Nanobody variants against a bacterial DUF3024 protein

A tryptophan just before the C-terminal glycine is the most distinctive residue of the site considered here. The target, a bacterial DUF3024 domain-containing protein, has this sequence: MPLPELVRALVEKKVVSFYDRRVPPHIRDKVRLAHKVRGKSVTIFEERAPWRAELTDWTSLSVAQMRYDDKTGKWTLYCADRNGRWHEYPELKPTKNIDELLDEIDKDPTKIFWG

The binder was a nanobody (VHH), which started from this sequence: EVQLVESGGGLVQAGGSLRLSCAASGFPVGISGVGWYRQAPGKQRVVVASIYKQGLTEYPDSVKGRFTISRDNAKNTVYLQMNSLKPEDTAVYYCAKTELGGYLVTHWGQGTQVTVSS

Here is the predicted structure of the unmutated complex.
Amino acid sequence: MPLPELVRALVEKKVVSFYDRRVPPHIRDKVRLAHKVRGKSVTIFEERAPWRAELTDWTSLSVAQMRYDDKTGKWTLYCADRNGRWHEYPELKPTKNIDELLDEIDKDPTKIFWG
Amino acid sequence: EVQLVESGGGLVQAGGSLRLSCAASGFPVGISGVGWYRQAPGKQRVVVASIYKQGLTEYPDSVKGRFTISRDNAKNTVYLQMNSLKPEDTAVYYCAKTELGGYLVTHWGQGTQVTVSS
């Protein structure tokens, strides 16, 4: 089942606003943040312009994933391990407040999201 | 507290090799962006090697093929192997924790001097 339409509109608005705060304007031609919605999951990733002439397109690094539970109305934060596998982020309990997830990603107190 | 401590600098003859170490604490190097930078007297600090969260490495043309960045997650340490050294490689070398593909440096080490004699 996909995200409810109002939930999707809200999370996408907040994620786009988060990108504007996170990436300084002078590097946006080389680094940008993006997301993809698949089912009830919103994955945030960092895209980088090609660093070699042989590369065809932007490369992508996973930052975080937010998963919506439509029974509770709560979002759960996930982090990627070094093999790209998603694991529930233990330092933030599921919450209805998307801003709590984005603030946790931004502050990165465990140093697991950015890099 | 994030800390980065460089070691392994010194005096070496042109054509020689040197291995720098960056002992990191306060974050896991195996899932973090880390870079080596250098600064010659009177010049800007510039990147010479980067390793990113998923293992991708990047080098500027001036050192490509001569320098190799690597990491040992068990020791939480990042290395710079420098081969075929030239006098123009003389600089203070810094380890740095990075984000946004190296365009944001969040923490710097104190640096280690490398001097390449002709």

All structures and binding changes described here came from computation, and none was observed in an experiment. Each candidate was made from, and compared with, the best design so far, called the parent sequence. Mutations always refer to the binder, and both chains are numbered sequentially rather than by an antibody scheme.

The first candidate combined P28N in CDR1, T57R in CDR2 and L100I in CDR3. The starting design had no reliable placement on the target, so the old residues had no assignable contacts. Predicted binding was reduced, and the starting sequence was kept. The candidate could not be placed either, leaving no structural explanation.

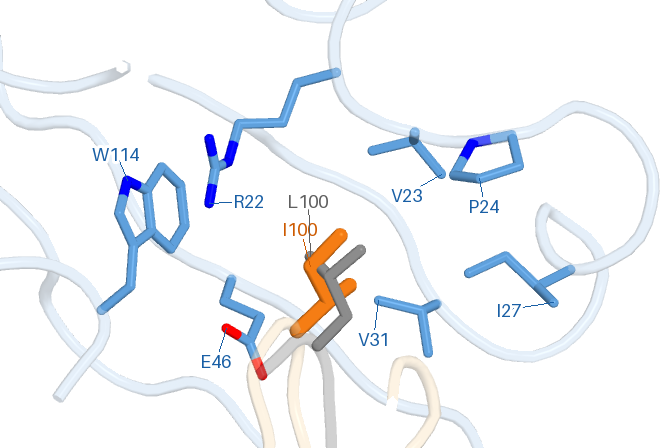
L100I is shown with the old side chain in gray, the new one in orange, and target residues including I27, V31 and W114 in blue. Each close-up shows one of several predicted models, with close polar atoms joined by dashes; the text counts only contacts that most of the models share.

L56E in CDR2 and K97R in CDR3 were tried on the same unplaced start. The pair was predicted to boost binding greatly and became the parent sequence. A defined complex emerged, with binder E56 against target W51 and binder R97 hydrogen bonded to the backbone of target W114. Arginine reaches farther than lysine and offers more hydrogen bond donors, which may suit the exposed backbone at the target's C-terminus, although neither mutation was tested alone.

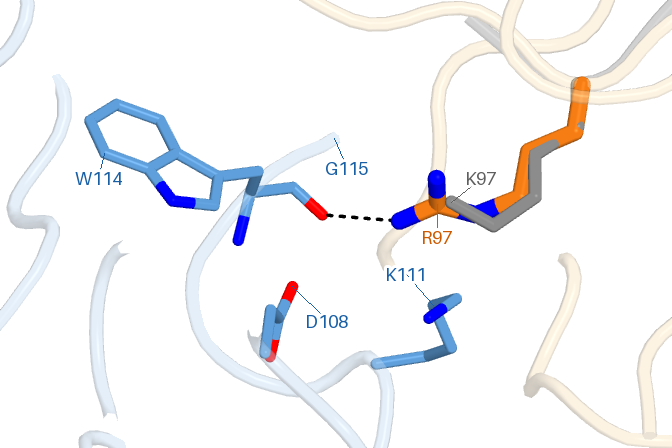
K97R is shown with target D108, K111, W114 and G115.

S32Q in CDR1 and L104E in CDR3 changed two residues at the fringe of the interface, which had only grazed target G115 and R22, respectively. The combination was predicted to be severely damaging. No dependable complex was obtained. Glutamine may have crowded the target's tail, or the added charge may have been poorly accommodated, but such faint original contacts explained little.

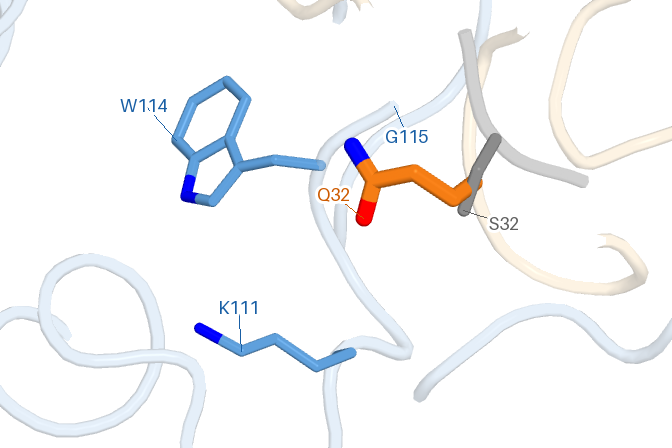
S32Q is shown beside target K111, W114 and G115.

The next candidate carried I31M in CDR1 and G101N in CDR3. The isoleucine had rested against target R82 and I112, while the glycine had brushed target E46 and R48. Predicted binding was improved, and both mutations were carried forward. Binder M31 kept the old partners and added target D81, and binder N101 lay against target R48. In CDR2, K53 reached target L61, and E56 and E58 formed salt bridges with target R48. Flexible methionine may fit this surface better than branched isoleucine, though the gain could also reflect the wider adjustment.

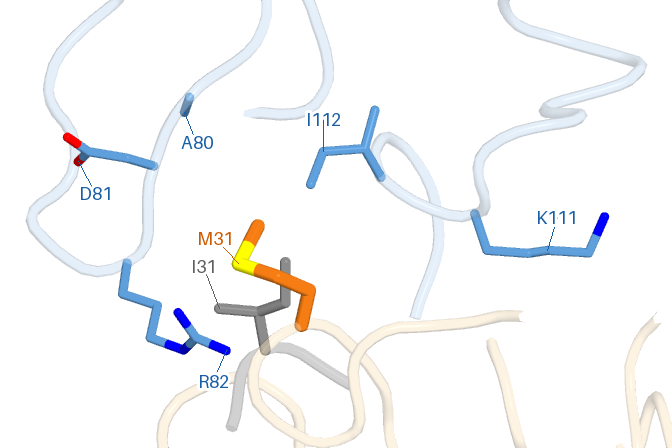
I31M is shown among target D81, R82 and I112.

M31I and R97K restored two starting residues, alongside V34M in CDR1. Binder M31 had contacted target D81, R82 and I112, binder R97 had bonded to the backbone of target W114, and binder V34 had no consistent partner. This set was predicted to diminish binding sharply. The binder lost its defined placement, plausibly because two useful side chains were removed together, although the larger residue at position 34 could also have disturbed the nanobody itself.

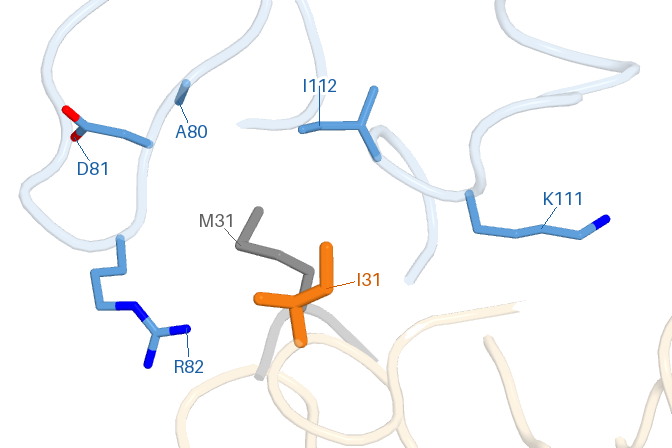
M31I is shown near target D81, R82, K111 and I112.

G30K in CDR1 was paired with E58Q in CDR2. The glycine had lightly touched target R82, and the glutamate had formed a salt bridge with target R48. Predicted binding was essentially unchanged, and the parent sequence stayed. The new lysine still only skimmed target R82, and the glutamine had no lasting contact. Binder L100 gained target W114, while binder M31 lost target R82 and binder G33 and K53 lost contacts with target G115. The salt bridge from position 58 appeared dispensable in this setting.

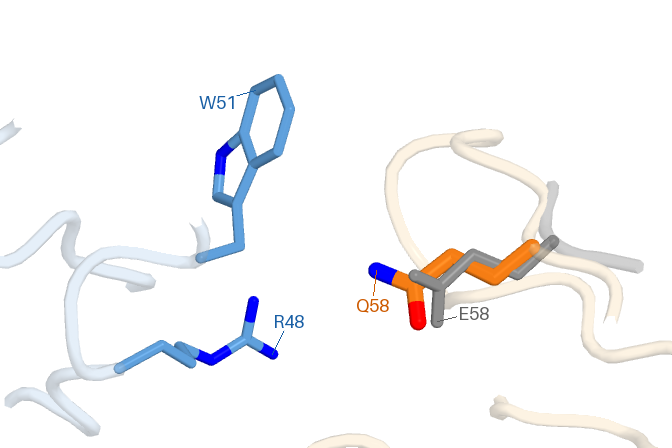
E58Q is shown with target R48 and W51.

E56A in CDR2 came with Y103Q in CDR3. The glutamate had paired with target R48 and leaned on target W51, while the tyrosine had covered target I27, K30 and V31. The mutations were predicted to be tolerated, with no clear gain, and were not kept. Alanine still met target W51, and glutamine retained only target I27. Binder E58 lost its salt bridge and binder K53 left target L61. New contacts may have compensated, as binder Q54 hydrogen bonded to target R48 and binder S32 settled against target G115.

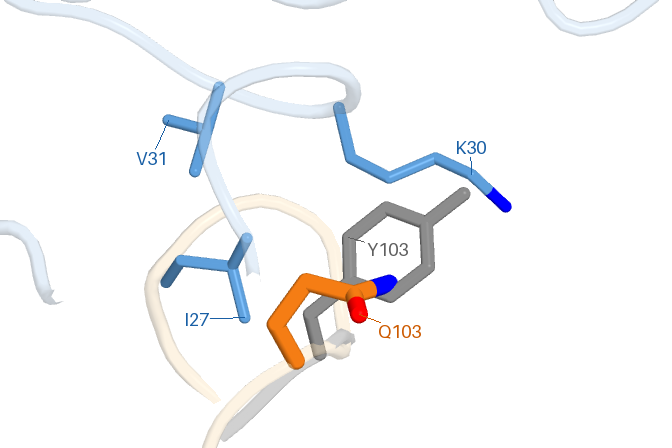
Y103Q is shown beside target I27, K30 and V31.

E58D shortened an acid that had paired with target R48, and L100G removed a CDR3 side chain that had nestled against target I27 and V31. Predicted binding was greatly reduced, and no reliable complex remained. Since losing the charge at position 58 had been tolerated, the likelier cause was the loss of leucine's hydrophobic contact, perhaps with added loop flexibility.

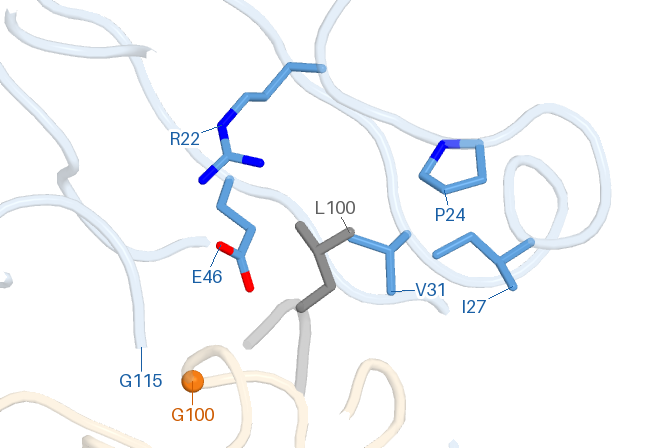
L100G is overlaid on the parent sequence's pose, near target P24, I27 and V31.

G33Q, K53Y and N101K altered all three CDRs. Binder G33 had shared a backbone-to-backbone hydrogen bond with target G115. Binder K53 had touched target L61 and G115 and bonded to the backbone of target F113, and binder N101 had lain against target R48. The trio was predicted to be highly damaging, and the binder could not be placed with confidence. Larger residues may have crowded the target's C-terminus, and a lysine beside target R48 could have added repulsion.

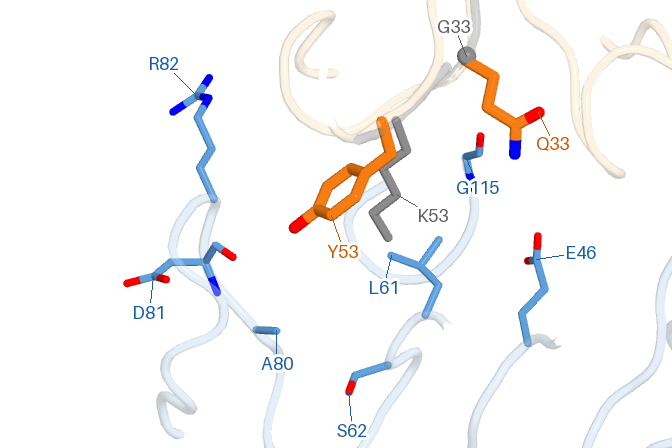
K53Y and G33Q are overlaid on the parent sequence's pose, with target L61, R82 and G115.

Another candidate combined T57N, R97K and N101I. The threonine had no regular partner, the arginine had bonded to the backbone of target W114, and the asparagine had contacted target R48. These changes were predicted to diminish binding. Binder K97 bonded to the backbone of target G115 instead, and binder I101 met target V31, E46 and R48. Binder L100 and Y103 also gained contacts, but binder V2, M31 and K53 lost target K111, R82 and L61, respectively. Extra contact through CDR3 apparently did not offset losses elsewhere.

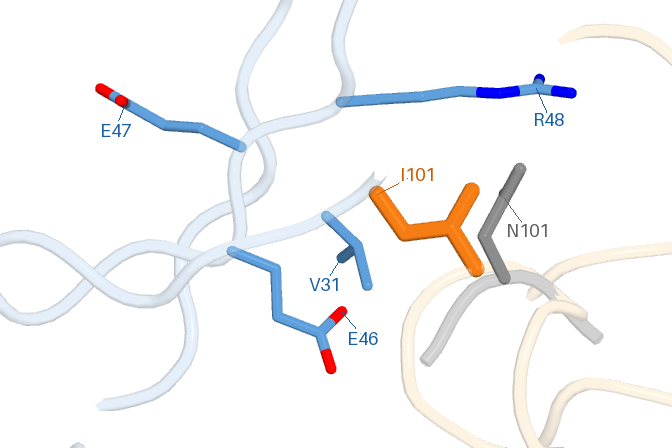
N101I is shown among target V31, E46 and R48.

F27L and S32D in CDR1 were joined by R97L. The phenylalanine had rested on target K111, the serine had grazed target K111, W114 and G115, and the arginine had held the backbone of target W114. Predicted binding was strongly reduced. Binder L27 kept its partner, and new salt bridges linked binder D32 to target R82 and binder E99 to target K111. However, binder L97 made no stable contact, and binder G33 lost its bond to target G115. Hydrogen bonds to the tail may therefore matter more than added charge pairs.

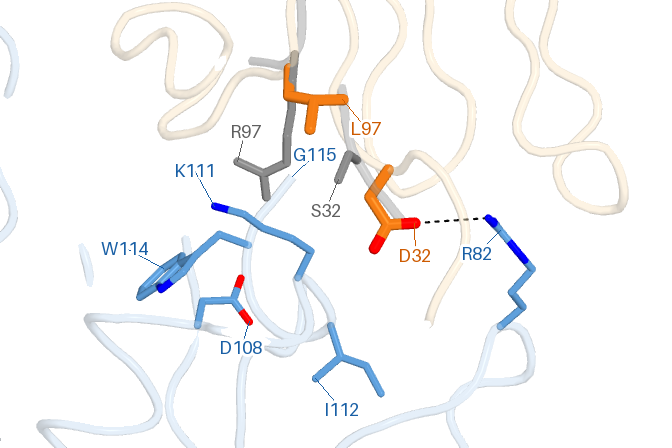
S32D and R97L are shown with target R82, K111, W114 and G115.

M31R was tested with E99I in CDR3. The methionine had contacted target D81, R82 and I112. The glutamate had formed a salt bridge with R22 on a target helix and lain against target W114, though close to the like charge of target D108. The pair was predicted to be damaging. Binder R31 bonded to the backbone of target K111, binder I99 scarcely reached target R22 and W114, and binder G33 lost its backbone bond. Any relief of repulsion seemed too small to repay the lost salt bridge and packing.

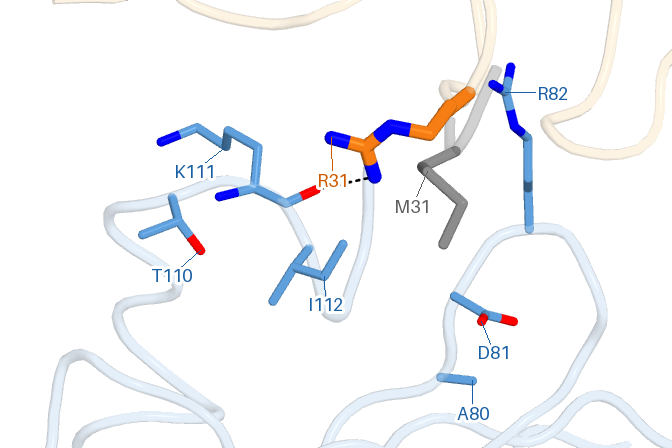
M31R is shown near target D81, R82, K111 and I112.

E56I and L100I put isoleucine at two contact positions. The glutamate had engaged target R48 and W51, and the leucine had sat against target I27 and V31. Together they were predicted to diminish binding greatly, and no trustworthy placement was found. Alanine had been tolerated at position 56, so charge loss alone was an unlikely explanation. Isoleucine branches close to the backbone and may have fitted poorly at either position.

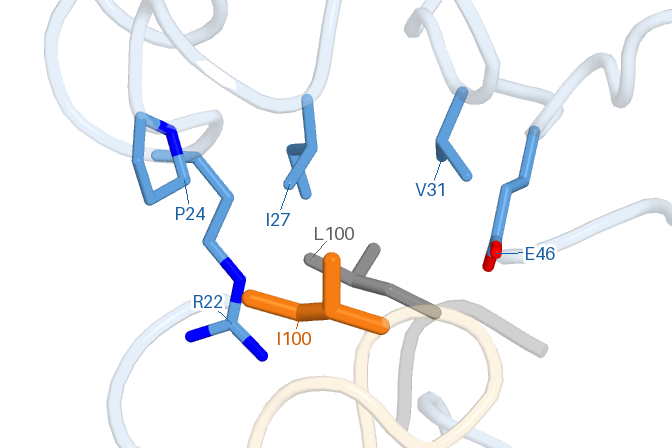
L100I is shown beside target P24, I27 and V31.

P28S and G33S in CDR1 were combined with N101G. The proline had faintly touched target R82, T110 and K111, the glycine had bonded to the backbone of target G115, and the asparagine had rested on target R48. This candidate was predicted to be advantageous and became the parent sequence. Binder S28 had no persistent contact, S33 hydrogen bonded to the backbone of target G115, and the backbone of binder G101 bonded to target R48. Binder Y52 gained a hydrogen bond to target R48 and contact with target W51, while binder E56 lost its salt bridge and binder K53 left target L61. Small residues may have allowed better hydrogen bonding, but no single mutation could be credited.

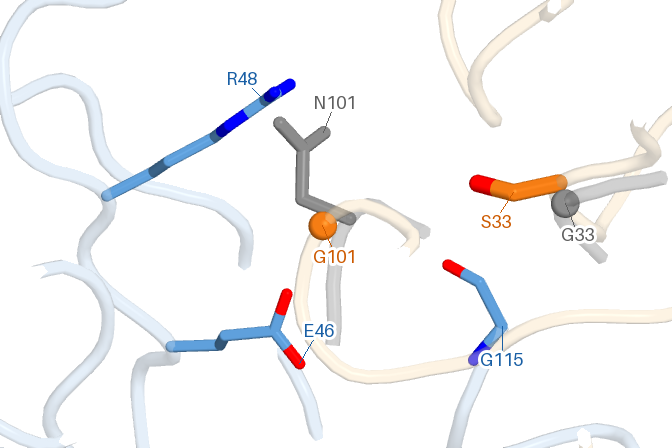
N101G and G33S are shown with target E46, R48 and G115.

K53Y, R97F and G101W introduced three aromatic residues. The lysine had skimmed target I112, F113 and G115, the arginine had contacted target K111 and bonded to the backbone of target W114, and the glycine had bonded to target R48. Predicted binding was sharply reduced, with no well-defined complex. Phenylalanine cannot reproduce arginine's hydrogen bond, and the other rings may have been too bulky.

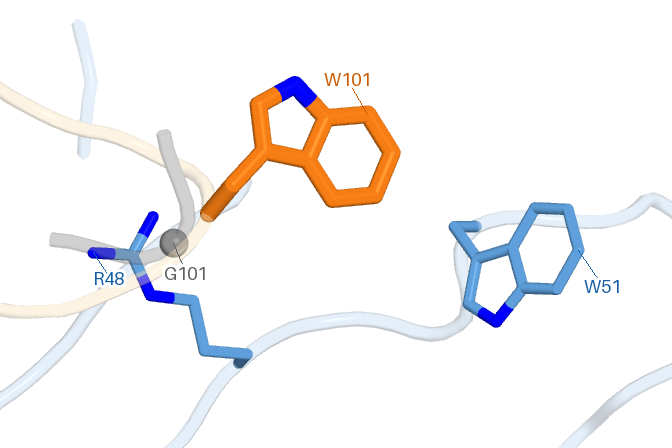
G101W is shown beside target R48 and W51.

S33N and R97K changed the residues bonded to the backbones of target G115 and W114, respectively. The arginine had also lain along target K111. The pair was predicted to be damaging. Binder N33 made no lasting contact, and binder K97 bonded to the backbone of target G115. CDR3 gained contacts with target E46, but binder V2 and F27 lost target K111 and binder M31 lost target R82. This resembled the earlier shift with lysine and suggested a less favorable seating on the tail.

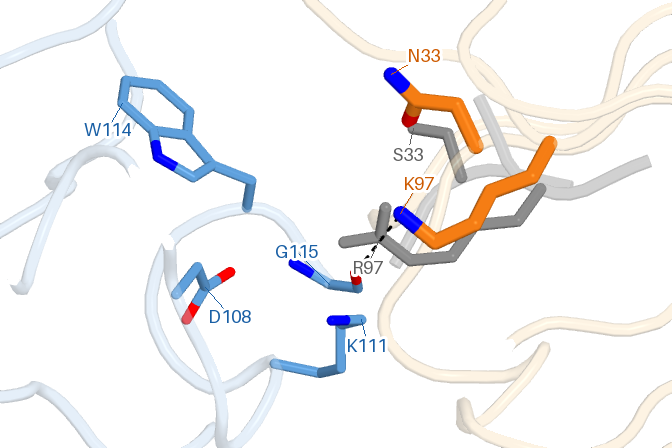
R97K and S33N are shown among target D108, K111, W114 and G115.

E56W and E99F replaced two acids with aromatics. Binder E56 had touched target W51, while binder E99 had paired with target R22 and contacted target W114. The mutations were predicted to diminish binding severely, and the binder had no reliable position. Loss of the salt bridge, excess bulk, or both may have outweighed any benefit of placing rings beside the target's tryptophans.

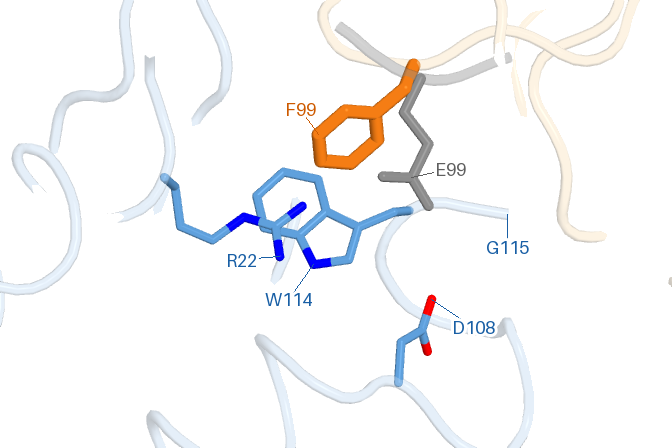
E99F is shown with target R22, D108 and W114.

The best design overall was the candidate made with P28S, G33S and N101G. It differed from the start by P28S, I31M, G33S, L56E and K97R, and had a confidently modelled interface and greatly improved predicted binding. Its sequence was: EVQLVESGGGLVQAGGSLRLSCAASGFSVGMSSVGWYRQAPGKQRVVVASIYKQGETEYPDSVKGRFTISRDNAKNTVYLQMNSLKPEDTAVYYCARTELGGYLVTHWGQGTQVTVSS

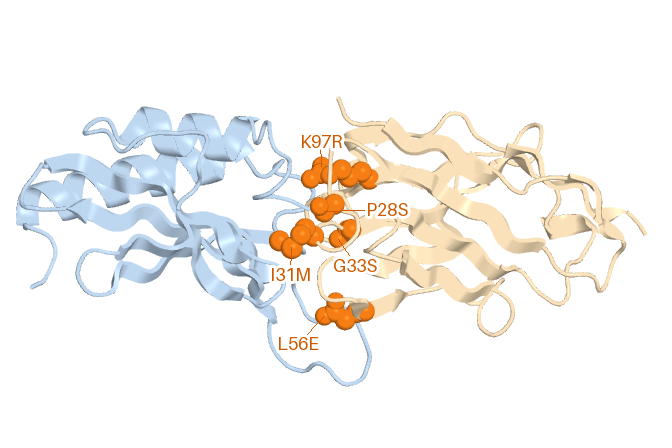
The whole final complex is shown with the target in pale blue, the binder in pale orange, and side chains that differ from the start as orange spheres.

The predictions favored a binder that held the target's C-terminal backbone, with arginine at position 97 bonding to target W114 and a small residue, serine or glycine, at 33 bonding to target G115. Around these, they favored glutamate at 99 for target R22, leucine at 100 for hydrophobic target I27 and V31, and methionine at 31 beside target R82. Binder V2 and F27 lay against target K111, while binder Y52 and the backbone of G101 gave target R48 polar partners. Binder positions 56, 58 and 103 contacted the target but tolerated alanine, glutamine and glutamine, respectively.

The predictions disfavored replacing binder R97, even with lysine, changing L100, making position 99 hydrophobic, or putting larger side chains than serine at 33 or asparagine at 101. Bulky hydrophobic residues at binder positions 53 and 56 also fared poorly. Because every candidate carried several mutations, these preferences are inferences from recurring patterns.